Edits to a nanobody against a Thermococcaceae PIN domain protein

The target was a putative nucleotide binding protein from Thermococcaceae that contains a PIN domain.

Target sequence: MKVFLDASFIIYLNVDLPEEDAEKIDALYKRLVENEELYTDPLVLDEVIYVLWKKYRIPYEETIDMLDDIIIPYVSVLPVGLMEYLKARQNILKYGLRPSDALHLAVIENSGIQAIVTEDCDFDDVPVKRIWI

Starting nanobody, numbered sequentially rather than by an antibody scheme: EVQLVESGGGVVQPGGSLRLSCAASGFTLSRAINYWYRQAAGIERELIASITNGGLVRYVDSVKGRFTISRDNSENTMYLQMNSLRAEDTGLYYCAARRRPSEESPGEKYVYWGQGTLVTVSS

A model of the two together, with the target as the first chain:
């Protein structure tokens, strides 16, 4: 199955969580890497780098090292261009998604992806399967 | 105090085996991403193997099939089993760990390195 990874999931892989949640997140990623085709986009990577600096004071280069070690070897990064923006504006108006989520949904739709891994329940109301712990 | 201490380095003949150990104190290895790096004379340190919090393992091509990373959570120790050693494997071997940062303690150091253990493969 083709699966899109949202920023919330990648952030949770790299920050301190209650032990039960950390175990579920780690097990989920291992299962996804072993069984699915994984995708994301550059806006997700941008958000991960920013949030880890903003909330956790992790330097950019350290987050880049983590992404290169743990995400990039297993996850295909899909482009975001004009075609995705044109679809995303429809997604904003139809589903009321925040702009970045509407762009992710556009990438998902244009690439034939079936599921998204995200904490964000706003994706429960769109035609894509949400996976969470 | 967070520490990583490597051991098990030594001199071996080509085709031989060694097992390196990385003992951690001050944190739990299985709650961190753990790495083995090596550094040959005159070149930069290179990542050779990693194991994630959840046990996902990755190797660089030059060691794949010959080296095995593993972790013993009860001993809080990581291992690198090195088989079919070659002269090119000679170098100083480091373990490293990337702990998960906490929002409550922003800016706390989260990446730690050992001092290294020397592996010499002499022909």
């Amino acid at each position: 199955m083709k699966v899109f990874l949202d920023a919330s999931f990648i952030i949770y892989l790299n920050v301190d969580l209650p032990e039960e949640d950390a175990e579920k997140i780690d097990a989920l990623y291992k299962r996804l890497v072993e069984n699915e085709e994984l995708y994301t986009d550059p806006l997700v990577l941008d958000e991960v780098i920013y949030v880890l600096w903003k909330k956790y004071r992790i330097p950019y280069e350290e987050t880049i090292d983590m992404l290169d070690d743990i995400i990039i070897p297993y996850v295909s990064v899909l482009p975001v261009g004009l075609m995705e923006y044109l679809k995303a504006r429809q997604n904003i108006l139809k589903y009321g998604l925040r702009p970045s989520d509407a762009l992710h949904l556009a990438v998902i739709e244009n690439s034939g992806i079936q599921a998204i891994v995200t904490e964000d329940c706003d994706f429960d109301d769109v035609p894509v399967k949400r996976i969470w712990i | 105090e967070v520490q990583l201490v490597e051991s098990g380095g030594g001199v071996v003949q080509p085709g031989g085996s060694l097992r390196l150990s990385c003992a951690a104190s001050g944190f739990t290895l299985s709650r961190a991403i753990n790495y083995w790096y090596r550094q040959a004379a005159g070149i930069e340190r290179e990542l050779i193997a990693s194991i994630t919090n959840g046990g996902l393992v990755r190797y660089v091509d030059s060691v794949k099939g010959r080296f095995t990373i593993s972790r013993d959570n009860s001993e809080n120790t990581m291992y690198l089993q090195m088989n079919s050693l070659r002269a090119e494997d000679t170098g100083l071997y480091y373990c490293a760990a990337r702990r998960r940062p906490s929002e409550e303690s922003p800016g706390e150091k989260y990446v730690y390195w050992g001092q290294g253990t020397l592996v010499t493969v002499s022909s």

Every structure here was predicted and every binding outcome inferred from those predictions, with nothing measured.

1. Y110M in CDR3 left predicted binding about the same. The tyrosine had rested against target I58 and E62, whereas methionine reached only I58. Binder P101 picked up target V15, and binder T52 lost target I70. The aromatic ring seemed dispensable, but the starting design remained the incumbent.

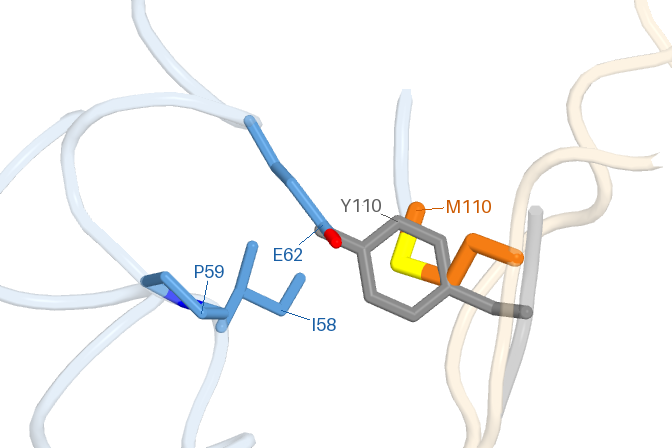
Y110M near target I58, P59 and E62, with the old side chain in gray, the new one in orange and target residues in blue. Here and below, any dashes link polar atoms that lie close in one sampled model; the text counts only contacts that most of the models share.

2. R98W in CDR3 gave a poorer predicted binder. Arginine had formed a salt bridge with target E62 and a hydrogen bond to its backbone. Tryptophan kept the contact with target M66 and added I58, but made neither polar interaction. Binder E103 also lost its salt bridge to target K55, and binder G107 its backbone hydrogen bond to target Y56. Extra nonpolar contact apparently could not cover those losses.

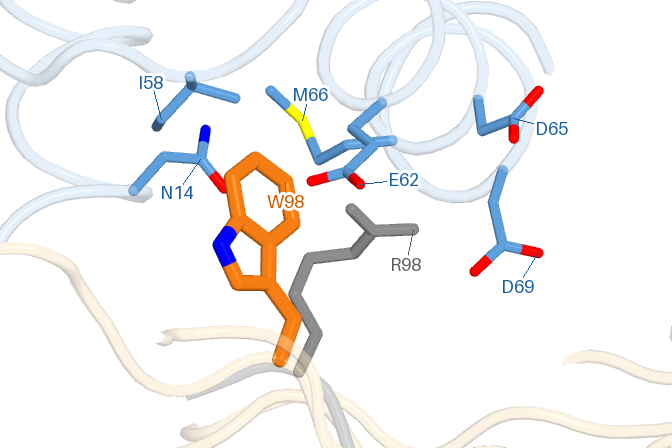
R98W with target I58, E62 and M66 among its neighbours.

3. With P101A in CDR3, the nanobody became a better predicted binder, and this variant took over as incumbent. Alanine preserved the backbone hydrogen bond with target D16 and the contacts with target Y56 and I58, while adding a backbone hydrogen bond to target N14. Unlike proline, alanine has an amide hydrogen to donate, which probably explained the gain. Next door, binder R100 shifted a hydrogen bond from the backbone of target L13 to that of Y12. The salt bridge from binder E103 to target K55 disappeared, suggesting it was not essential.

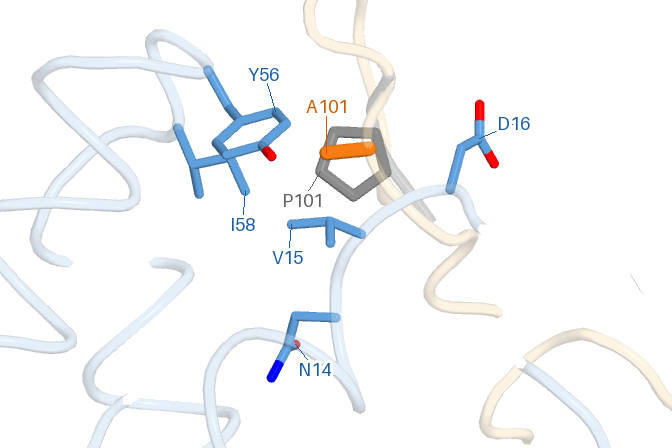
P101A among target N14, V15, D16, Y56 and I58.

4. Y110V produced a better predicted binder and was carried forward with P101A. Tyrosine had leaned on target I58, while valine only grazed target E62, so the benefit was probably indirect. Binder R98 gained a hydrogen bond to target N14, and binder P106 and G107 regained their respective contact and backbone hydrogen bond with target Y56. A short, branched side chain may have let CDR3 settle in a way that the longer tyrosine and methionine did not.

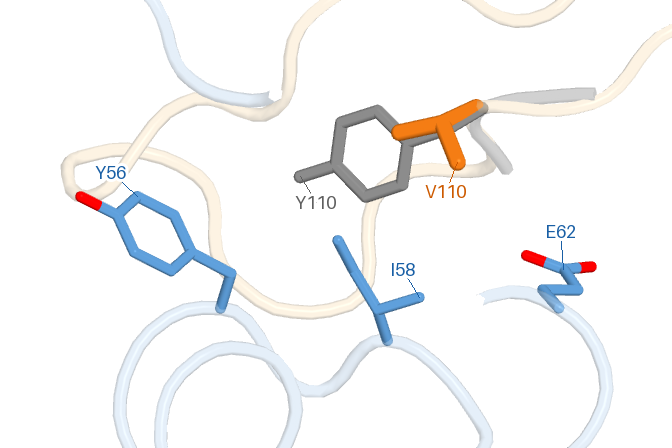
Y110V beside target Y56, I58 and E62.

5. The CDR1 edit R31Q made neither a better nor a poorer predicted binder, and the incumbent stayed. Arginine had formed a salt bridge with target E19, which the neutral glutamine merely brushed. That charge pair seemed to contribute little, as is common where water competes for the charges.

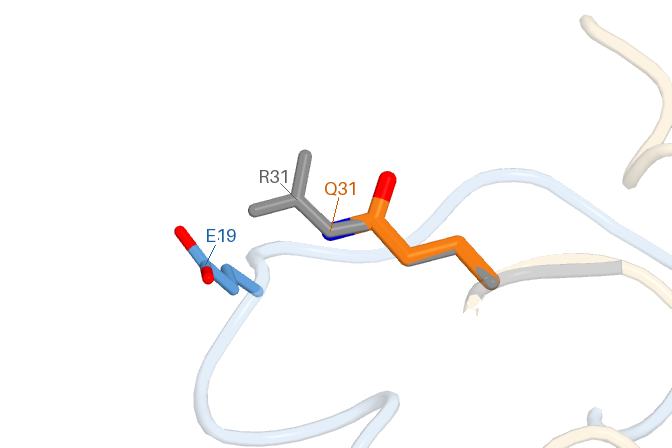
R31Q opposite target E19.

6. R98K was a poorer predicted binder than the incumbent. Lysine retained the positive charge and the contact with target M66, but lost the hydrogen bonds to target N14 and the E62 backbone. Together with the tryptophan result, this suggested that the site relied on arginine's broad guanidinium group, which can donate hydrogen bonds to well-separated partners.

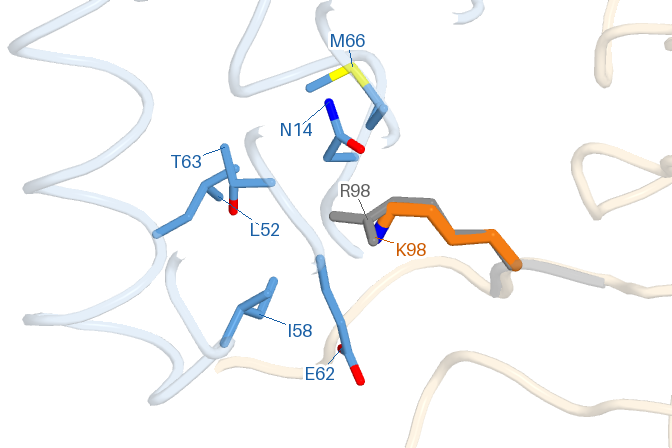
R98K with nearby target residues including N14, E62 and M66.

7. A101L made a far poorer predicted binder. The backbone hydrogen bonds with target N14 and D16 survived, and leucine added contacts with target N14, V15 and L52, while binder V111 lost target E62. Touching more residues did not mean fitting better: the larger side chain probably crowded a space suited to alanine.

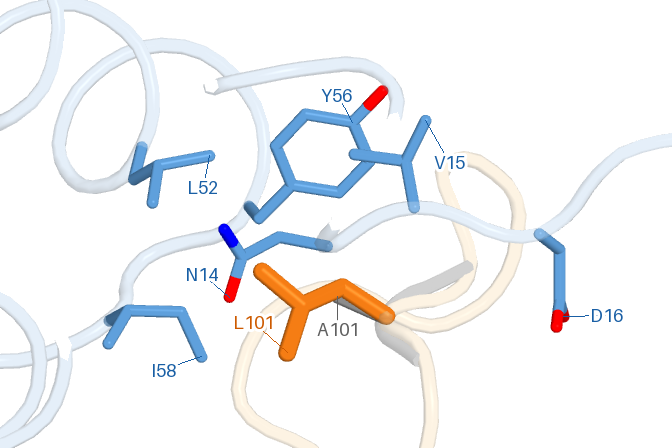
A101L surrounded by target N14, V15, D16, L52, Y56 and I58.

8. The variant carrying R100Y in CDR3 came out a poorer predicted binder. Arginine had lain along target residues L13 to D16 and A22, hydrogen bonded to the target backbone at Y12 and V15, and formed a salt bridge with target D26. Tyrosine kept part of the packing and hydrogen bonded to D26, but offered neither the backbone bonds nor the charge, which likely explained the decline. Binder R31 also lost its salt bridge to target E19.

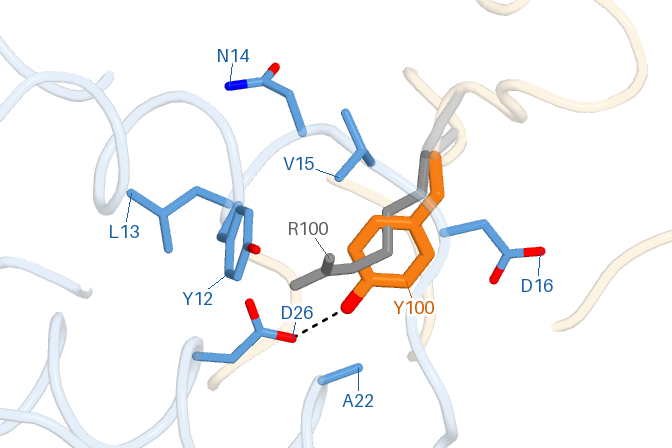
R100Y alongside target Y12 through D16, A22 and D26.

9. I33V in CDR1 yielded a comparable predicted binder and was not kept. Both side chains met target I70, so this hydrophobic contact seemed to tolerate one carbon fewer. Binder R98 lost its hydrogen bond to the target E62 backbone without evident cost.

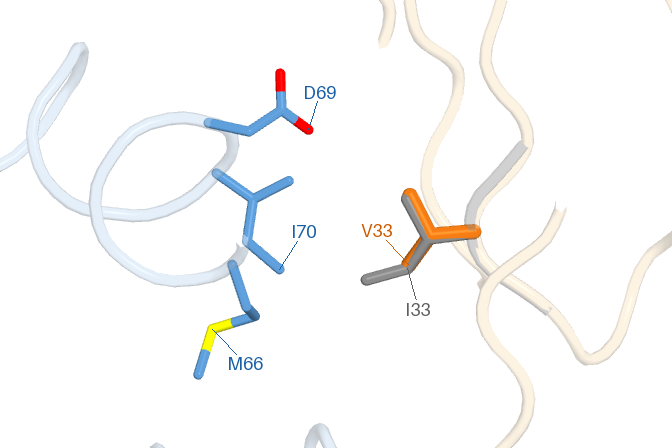
I33V near target M66, D69 and I70.

10. Predicted binding was essentially unchanged by E103R in CDR3, so the incumbent stood. Glutamate and arginine each sat against target Y56, although binder R100 lost its contact with target D16. Neither residue at position 103 formed a salt bridge here, which may be why reversing the charge mattered so little.

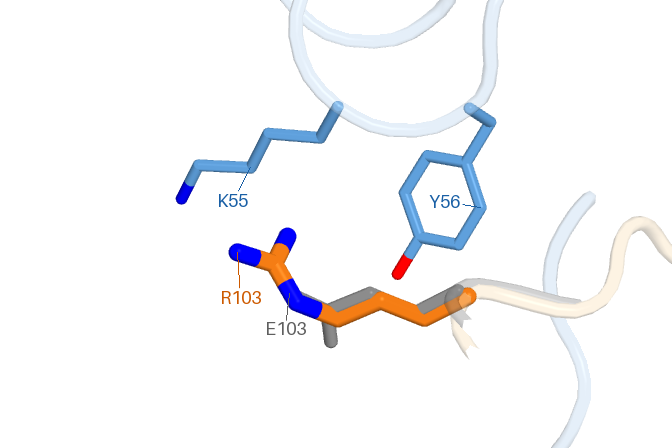
E103R next to target K55 and Y56.

11. P106I in CDR3 finished level with the incumbent as a predicted binder and was set aside. Like proline, isoleucine contacted target Y56 and R57. Binder S102 gained a hydrogen bond to target D16 and binder V110 reached target I58, but these additions brought no clear benefit.

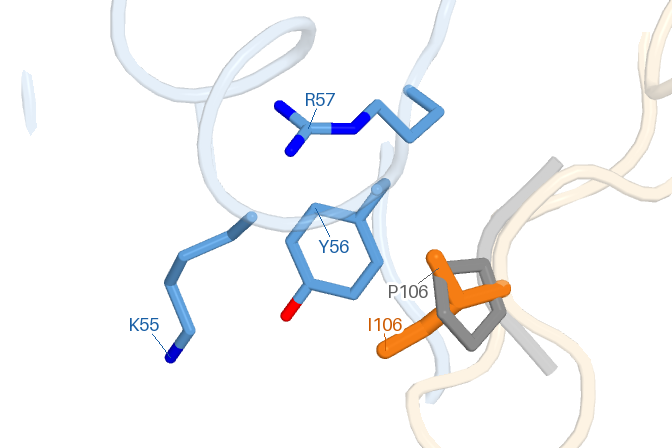
P106I beside target K55, Y56 and R57.

12. P106W, at the same position, resulted in a poorer predicted binder. Tryptophan still touched target Y56 and R57, but neighbouring binder G107 lost its backbone hydrogen bond with target Y56. Since proline and isoleucine both allowed that bond in this background, the bulky indole may have pushed the loop out of position.

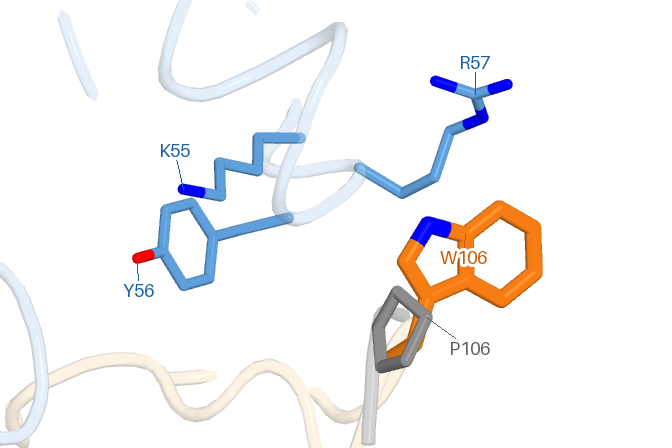
P106W with target K55, Y56 and R57.

13. In CDR2, L56Y led to a poorer predicted binder. Leucine had nestled against a hydrophobic patch of target Y29, V33 and Y74. The new tyrosine kept the last two but exchanged target Y29 for the charged K30 and E34. Its longer, more polar side chain probably matched the patch less well.

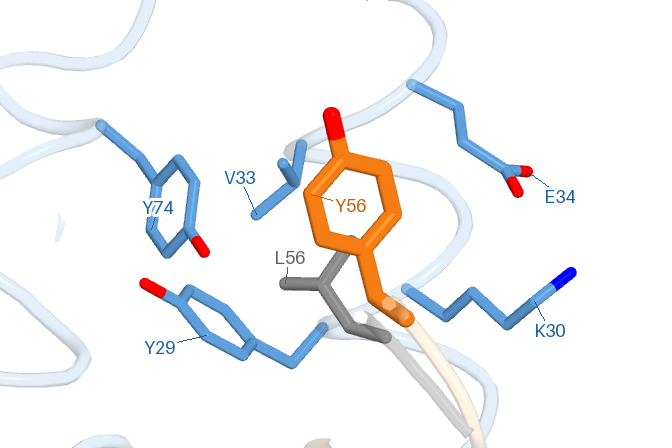
Binder edit L56Y against target Y29, K30, V33, E34 and Y74.

14. N53P in CDR2 gave a better predicted binder and joined P101A+Y110V in the incumbent. Proline contacted target D26 just as asparagine had, and the only addition was between binder L56 and target K30. The contacts alone did not clearly explain the gain. Proline restricts backbone rotation and may have held CDR2 in a suitable shape.

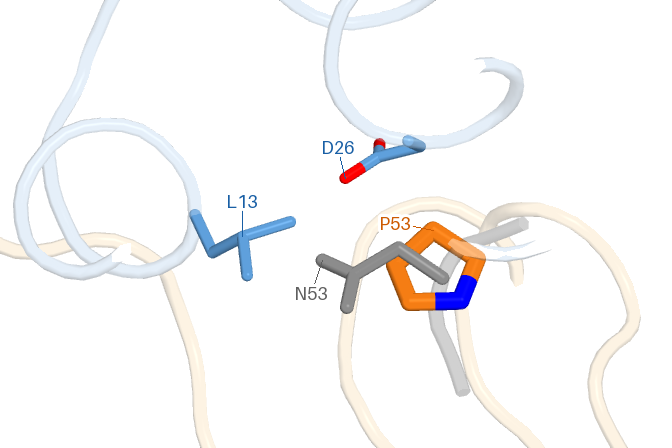
N53P near target L13 and D26.

15. A101F turned the incumbent into a far poorer predicted binder. Phenylalanine kept the backbone hydrogen bonds and, like leucine, pressed into target N14, V15 and L52, but it lost target Y56. Despite new hydrogen bonds elsewhere, binder R98 lost its bond to target N14, and binder R100 and L47 parted from target A22 and D69, respectively. Crowding was again the likely cause.

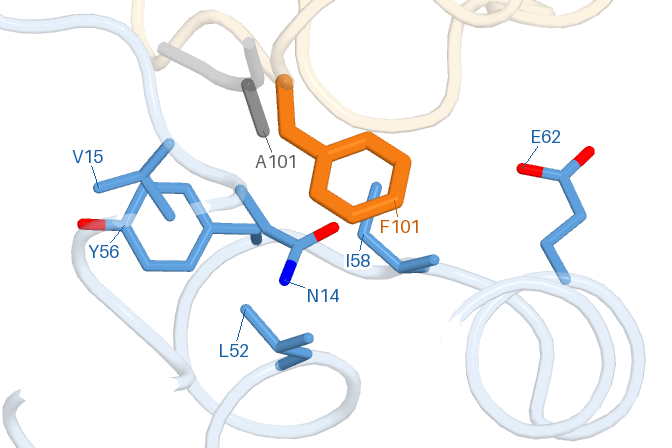
A101F among target N14, V15, L52, Y56, I58 and E62.

The best design overall was N53P+P101A+Y110V, a far better predicted binder than the starting nanobody, with a confidently modelled interface.

Final sequence: EVQLVESGGGVVQPGGSLRLSCAASGFTLSRAINYWYRQAAGIERELIASITPGGLVRYVDSVKGRFTISRDNSENTMYLQMNSLRAEDTGLYYCAARRRASEESPGEKVVYWGQGTLVTVSS

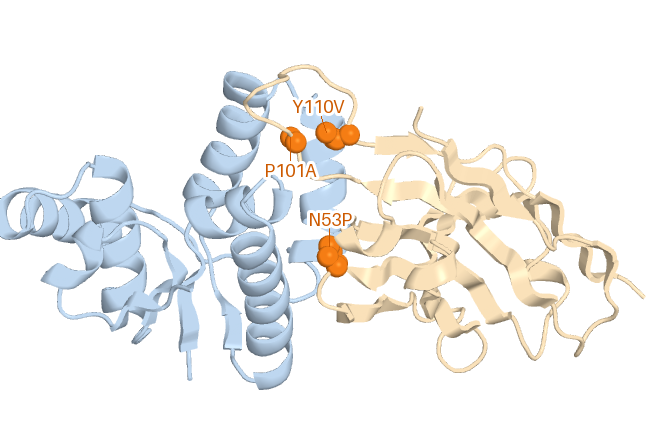
The final complex, with the target in pale blue, the binder in pale orange and the side chains changed by N53P+P101A+Y110V as orange spheres.

Against this target, the predictions favored an interface anchored by CDR3. They preferred arginine at binder position 98, reaching target N14 and E62, and at position 100, linking target D26 with the backbone at Y12 and V15. Binder position 101 did best with alanine, which was small and left its backbone free to pair with target N14 and D16. A compact valine suited binder position 110, and the backbone bond from binder G107 to target Y56 appeared worth preserving. In CDR2, the models favored proline at 53 and leucine at 56, the latter covering target Y29, V33 and Y74.

Binder positions 31, 33 and 103 tolerated the edits tried, and 106 accepted isoleucine. The predictions argued against replacing either anchoring arginine, even with lysine at 98, against tyrosine at binder position 56 or tryptophan at 106, and most strongly against a large side chain at 101.